# Designing a nanobody against holo-[acyl-carrier-protein] synthase

Our target is holo-[acyl-carrier-protein] synthase from Deltaproteobacteria bacterium ADurb.BinA179.

Target sequence: MIIGVGIDIVDAGRISALLNKHGERFQQRVFTREEILYCRRMRDPSLHFSARFAAKEAAAKALGTGFSKGIRFIDIEVSHTGGTPKILFHNRARRIADDLGVSTAHVSISHEHLMAVAIVILEKIP

Starting nanobody, numbered sequentially: EVQLVESGGGLVQAGGSLRLSCVASGITDPNGYYAWYRQPPGNERDWVATIKGSITKYADSVKGRFTVSRDNAKNTLYLQMNSLEPEDTATYYCWDITLNIWGQGTLVTVSS

Backbone model:
């Protein structure tokens, strides 16, 4: 059963500006260590940071909270283990997902030109 | 480097109003998430309100009494608090959620 859907579009220039102005501090406050390591390996790291940012926003929308109720960006992780992106919820975000009965979180990410888009679908499997 | 400074707190009688301000120094994200939290004496921080663009959300305990707004030109987040109750007594904090930066807080005391 689908219990939440979120979509978000992010201007990569916006994220690039935050990366340039705040550097490593912005990365460490918003992204997990694994996300930073993954993005830094890519040819255009700022585009991949933007994609993760969009995915985190999409996931927060799918939870129905946005970044209310103490959810931080770092509490929603985009994992690439196994080559396919996956959503991991941590801390307060994990507690909210568990309370909703989330069994599976699907994510699809696309980026083109200066934009990144992500969709997140939350399922409850009876 | 971004710093957030809250102001506008003080002592007010029940039923009164206050307007809190949170001024950001430095470059913020105009499309980011911003919030007000409060910490009652001896308790943990509780969510009050969140704003992103024109979209606002409120805790049930403050709906209809509090209004959050943002002036991007002034880099300032506001919390208008009406019909104040003693239970609203707390230190109020602003939060730039995108950058995960908190202000130092402003004390609001509501006397009966």
């Amino acid at each position: 059963m689908i219990i939440g859907v979120g979509i978000d579009i992010v201007d990569a220039g916006r994220i690039s500006a935050l990366l340039n102005k705040h550097g490593e501090r912005f990365q460490q406050r918003v992204f997990t260590r694994e996300e930073i390591l993954y993005c830094r390996r890519m040819r255009d790291p700022s585009l991949h940071f933007s994609a993760r940012f969009a995915a985190k926003e999409a996931a927060a929308k799918a939870l129905g909270t946005g970044f209310s109720k103490g959810i931080r960006f770092i509490d929603i992780e985009v994992s690439h283990t196994g080559g396919t992106p996956k959503i991991l919820f941590h801390n307060r975000a994990r507690r909210i997902a568990d309370d909703l009965g989330v069994s599976t979180a699907h994510v699809s990410i696309s980026h083109e030109h200066l934009m990144a888009v992500a969709i997140v679908i939350l399922e409850k499997i009876p | 480097e971004v710093q957030l400074v809250e102001s506008g707190g003080g002592l007010v009688q029940a039923g009164g109003s206050l307007r809190l301000s949170c001024v950001a120094s430095g470059i913020t994200d105009p499309n980011g998430y911003y919030a007000w939290y409060r910490q009652p004496p001896g308790n943990e921080r509780d969510w009050v309100a969140t704003i992103k663009g024109s979209i606002t959300k409120y805790a049930d305990s403050v709906k209809g009494r509090f209004t959050v707004s943002r002036d991007n030109a002034k880099n300032t987040l506001y919390l208008q608090m009406n019909s104040l109750e003693p239970e609203d007594t707390a230190t109020y904090y602003c939060w730039d959620i995108t950058l995960n930066i908190w202000g130092q807080g402003t004390l609001v005391t509501v006397s009966s």

Every structure here is computed, and every verdict on binding is a prediction from a modelled interface, not a measurement.

## 1. Positions 31 and 33

We begin in the binder's CDR1 loop with N to G at position 31 and Y to T at position 33. This variant comes out behind the start in the prediction. Originally, N31 touches target R14 and shares a backbone hydrogen bond with it, while Y33 rests against target E57 and F67. The variant cannot be placed reliably, so we keep the start as the running best.

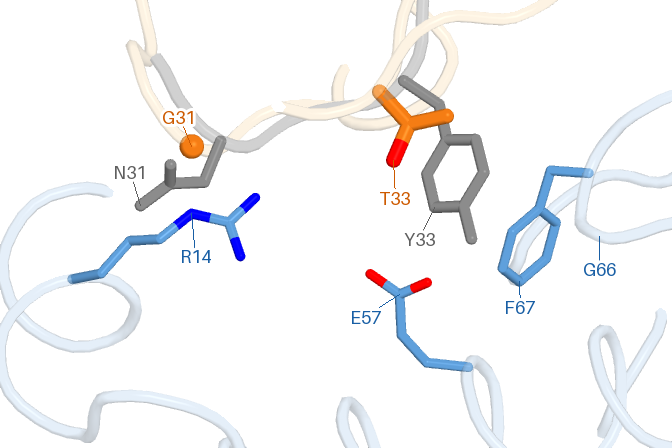
N to G at position 31 and Y to T at position 33 near target R14, E57 and F67, with old side chains gray, new ones orange and target residues blue. These views use one predicted model apiece and draw its polar contacts as dashes; the text counts only contacts that most of the models share.

## 2. Positions 31 and 33 again

Now take N to Q at position 31 and Y to E at position 33. The prediction puts this pair far behind, with no dependable binding arrangement. A glutamate beside target E57 might be repelled, but we cannot separate that from lengthening the amide beside target R14.

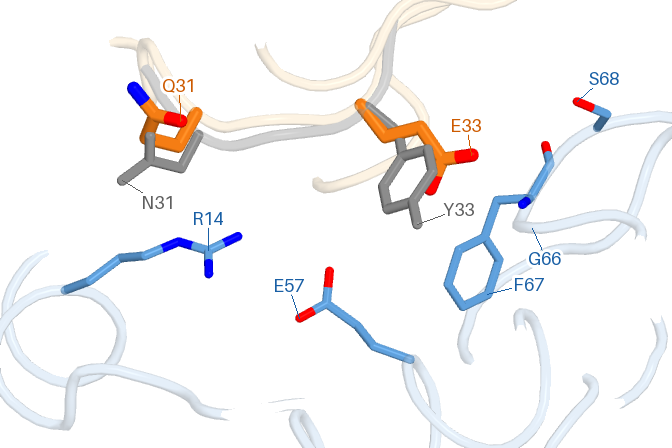
N to Q at position 31 and Y to E at position 33, overlaid on the earlier pose near target R14, E57 and F67.

## 3. Position 33

Alone, Y to T at position 33 also comes out behind in the prediction. Threonine is short and branched, so it may fit poorly where the ring meets target E57 and F67, though the model is too uncertain to show this.

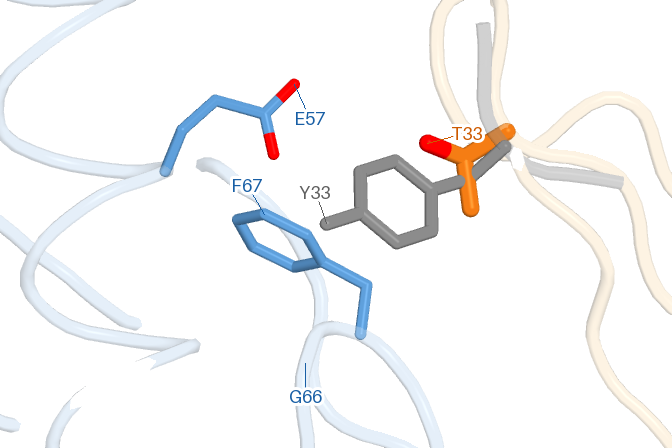
Y to T at position 33, with target E57, G66 and F67.

## 4. Positions 50 and 101

Next come T to Y at position 50, in CDR2, and I to F at position 101, in CDR3. The variant comes out ahead in the prediction and becomes the running best.

Where T50 hydrogen-bonds to target S68, the larger Y50 lies along target G66, F67 and S68 and hydrogen-bonds to the F67 backbone. At binder position 101, contact shifts from target R29 to R25, and aromatic rings generally suit arginine's flat, charged end. Binder Y33 also gains a hydrogen bond to target E57. Broader packing plausibly helps, but neither mutation can claim the credit alone.

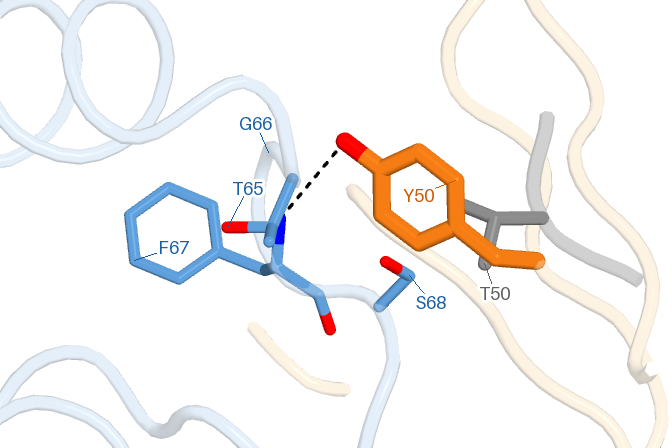
T to Y at position 50, with target T65, G66, F67 and S68.

## 5. Positions 27, 31 and 57

With I to H at position 27, N to Q at position 31 and K to H at position 57, the prediction comes out about level. H27 preserves the contacts with target K21 and H22, and Q31 those with target R14. In CDR2, H57 still touches target T65 but gives up S68 and the hydrogen bond to the G64 backbone. We carry none of these forward.

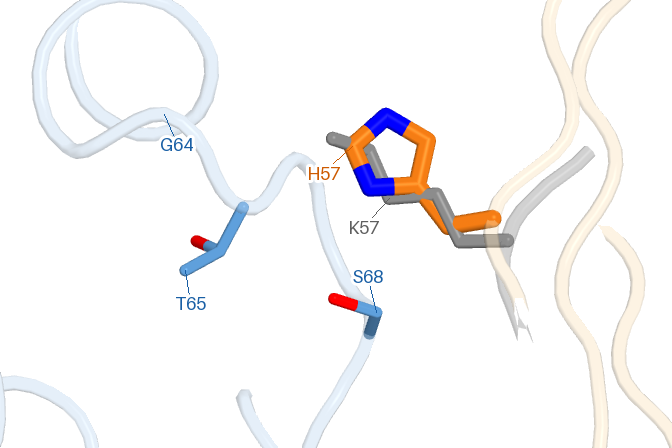
K to H at position 57, with target G64, T65 and S68.

## 6. Positions 27, 53 and 100

Here we combine I to H at position 27, G to K at position 53 and N to D at position 100. This comes out far ahead in the prediction, and all three join the running best.

H27 repeats isoleucine's contacts, and position 53, in CDR2, has no lasting contact before or after. In CDR3, D100 stays against target R29 and adds a salt bridge to it, while its backbone hydrogen bond moves from R29 to R25. Binder L99 gains a backbone hydrogen bond to R25 too. A negative charge beside these arginines is the likeliest explanation, though no variant isolates it.

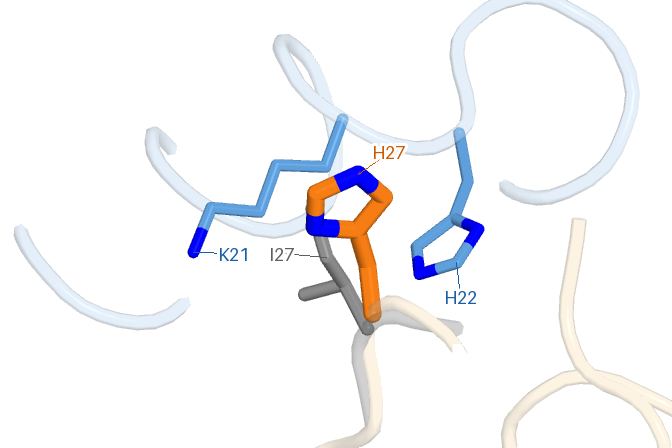
I to H at position 27, with target K21 and H22.

## 7. Positions 32 and 99

G to E at position 32 with L to Y at position 99 lands far behind in the prediction. In the running best, G32 only grazes target R14, while L99 sits against target H22 and shares a backbone hydrogen bond with R25. Both replacements are bulkier and may crowd this helical surface, but we have no trustworthy pose to check.

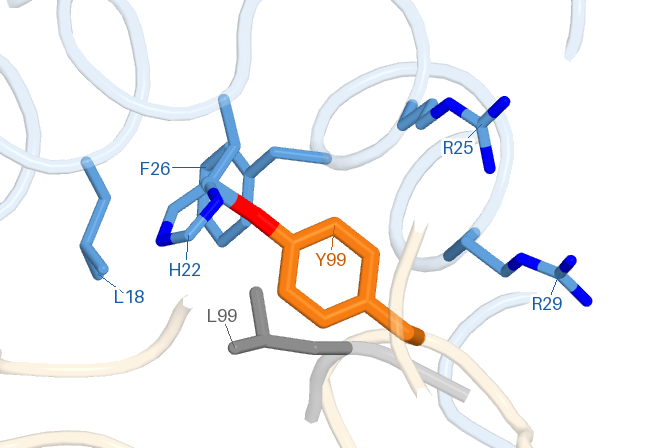
L to Y at position 99, with target L18, H22, R25, F26 and R29.

## 8. Position 101

What about F to K at position 101? It comes out behind in the prediction. The ring that lies against target R25 gives way to a positive charge near that same arginine, which suggests repulsion as well as lost packing. Elsewhere, binder H27 loses its backbone hydrogen bond to target H22, although binder T98 picks up target F26.

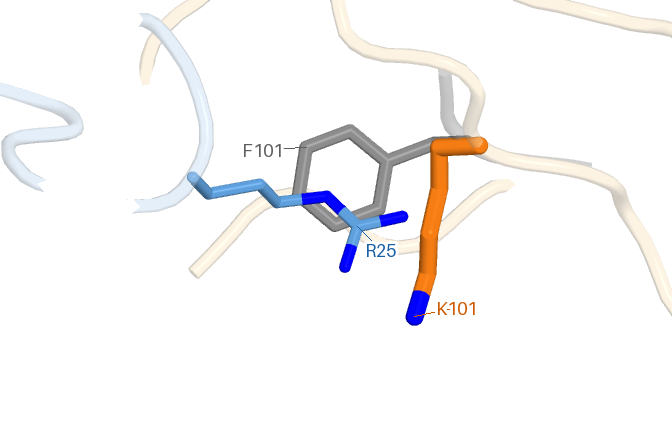
F to K at position 101, with target R25.

## 9. Positions 50, 98 and 100

Consider Y to R at position 50, T to N at position 98 and D to G at position 100. Together they come out far behind in the prediction, without a clear placement. Gone are the ring along target G66 to S68, the threonine against target F53 and the charge paired with target R29. Any of those losses could matter.

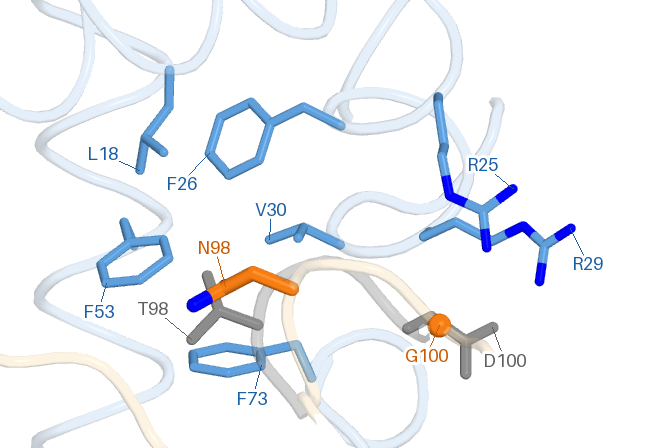
T to N at position 98 and D to G at position 100, overlaid on the earlier pose near target R25, R29 and F53.

## 10. Position 33 again

Y to G at position 33 comes out ahead in the prediction, giving us a new running best. Tyrosine touches target E57, F67 and F73 and hydrogen-bonds to E57, whereas glycine holds no stable contact. Hydrogen bonds from binder N31 and Y50 disappear too. In exchange, binder K52 forms a salt bridge with target E57, and binder L99 reaches target L18.

Perhaps removing the side chain lets its neighbours settle better. The earlier threonine retains a branch and sits in a different background, so we cannot conclude that smaller is always better.

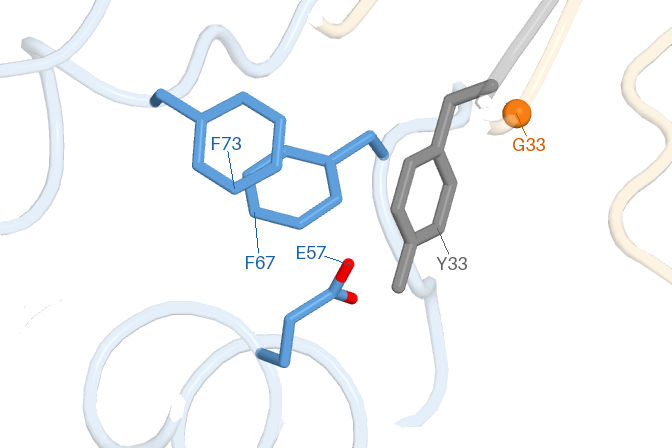
Y to G at position 33, with target E57, F67 and F73.

## 11. Positions 27 and 98

For H to K at position 27 with T to S at position 98, the prediction places the variant behind. K27 keeps the contacts with target K21 and H22, and S98 touches target F73 as well as F53, so the contacts do not explain the drop. Added positive charge near K21, or the loss of threonine's methyl group, might contribute.

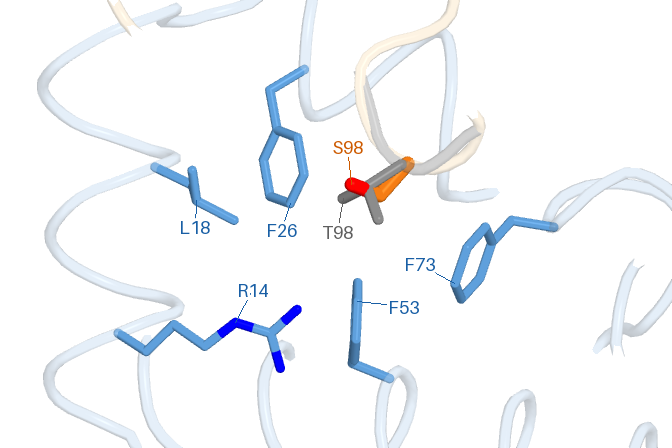
T to S at position 98, with target L18, F26, F53 and F73.

## 12. Position 52

A single mutation in CDR2, K to V at position 52, comes out far behind in the prediction and leaves the pose unresolved. Valine has neither the reach nor the charge for lysine's salt bridge with target E57. We can infer that this pairing matters in the running best.

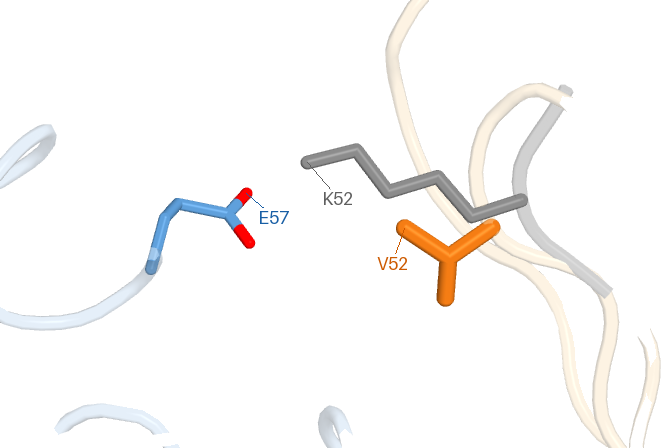
K to V at position 52, overlaid on the earlier pose near target E57.

## 13. Positions 27, 33 and 57

We turn to H to I at position 27, G to R at position 33 and K to L at position 57. In the prediction they fall far behind, with no reliable complex. Isoleucine already makes histidine's contacts in earlier designs, so suspicion falls elsewhere. R33 could crowd or repel binder K52, and leucine's side chain cannot replace lysine's hydrogen bond to the target G64 backbone.

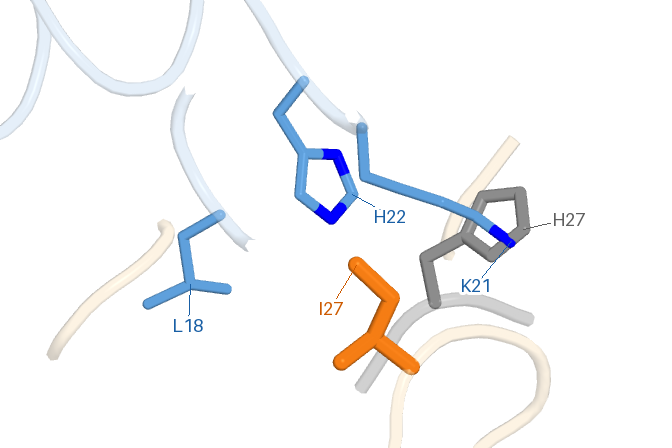
H to I at position 27, with target L18, K21 and H22.

## 14. Positions 50, 57 and 101

This variant carries Y to T at position 50, K to L at position 57 and F to I at position 101. It comes out far behind in the prediction, its placement uncertain. It removes the rings against target G66 to S68 and R25, plus the lysine bonded to target G64. Both variants containing L57 fare badly, but neither tests it alone.

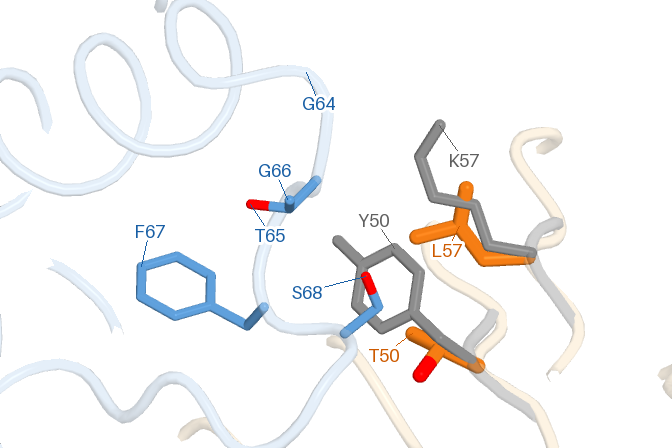
K to L at position 57 and Y to T at position 50, overlaid on the earlier pose near target G64 to S68.

## 15. Position 99

With L to P at position 99, the design comes out far behind in the prediction, and no convincing pose emerges. Leucine nestles among target L18, H22 and F26 and shares a backbone hydrogen bond with R25. Proline is shorter, restricts the backbone and lacks an amide hydrogen, so it could disturb both packing and loop shape.

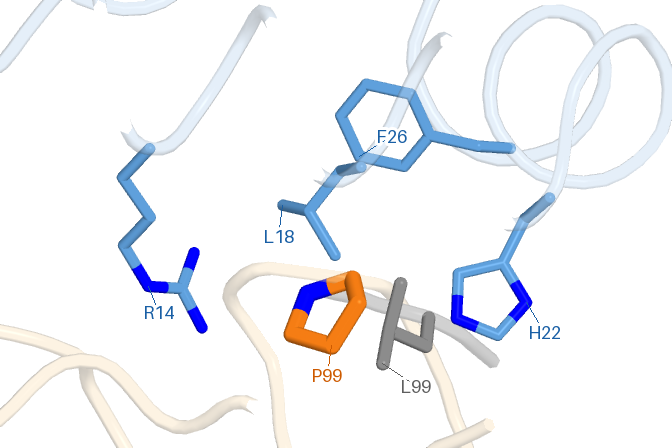
L to P at position 99, with target R14, L18, H22 and F26.

## 16. Positions 98 and 100

T to L at position 98 and D to P at position 100 together come out far behind in the prediction. Leucine may be too large for threonine's place against target F53, while proline removes the charge facing target R29 and could distort CDR3. Without a dependable structure, both remain guesses.

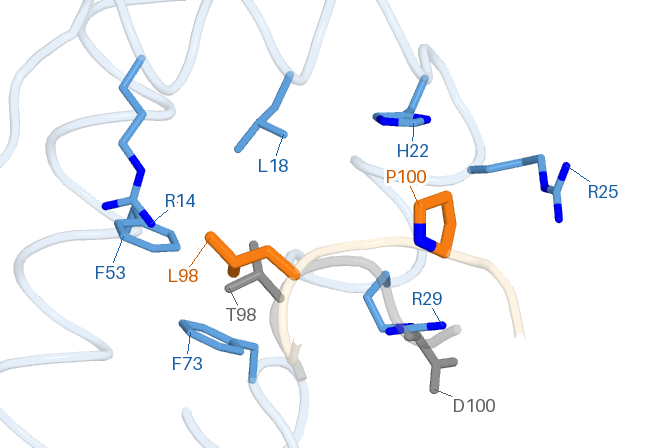
T to L at position 98 and D to P at position 100, with target R25, R29, F53 and F73.

## What this target wants from a binder

The overall best is variant 10, which comes out far ahead of the start in the prediction and has a confidently modelled interface. It carries forward H27, G33, Y50, K53, D100 and F101.

Final sequence: EVQLVESGGGLVQAGGSLRLSCVASGHTDPNGGYAWYRQPPGNERDWVAYIKKSITKYADSVKGRFTVSRDNAKNTLYLQMNSLEPEDTATYYCWDITLDFWGQGTLVTVSS

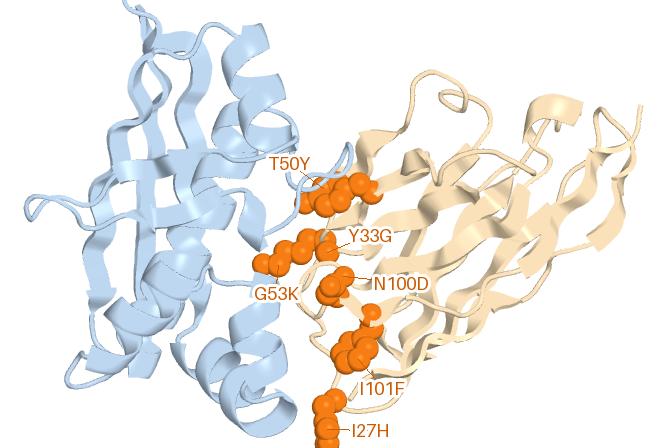
The whole final complex, with the target pale blue, the binder pale orange and side chains that differ from the start as orange spheres.

Along the target's helices, the predictions favor a CDR3 with a compact T98 against F53, a hydrophobic L99 among L18, H22 and F26, an acidic D100 beside R29 and an aromatic F101 against R25. In CDR2, they favor an aromatic Y50 along the target's G66 to S68 loop and a positive K52 paired with target E57, with glycine at binder position 33 perhaps making room. Binder K57 reaches the target G64 backbone, though histidine appears tolerated there.

Binder D29 pairs with target R14, and binder W47, W95 and I97 cover parts of the target from F67 to F73, but no variant tests them.

The predictions discourage positive charge at binder position 101, proline at 99 and losing the lysine at 52. Less certainly, because those mutations come in combinations, they disfavor charged residues at 33, leucine at 57 and extra bulk at 98 or 99.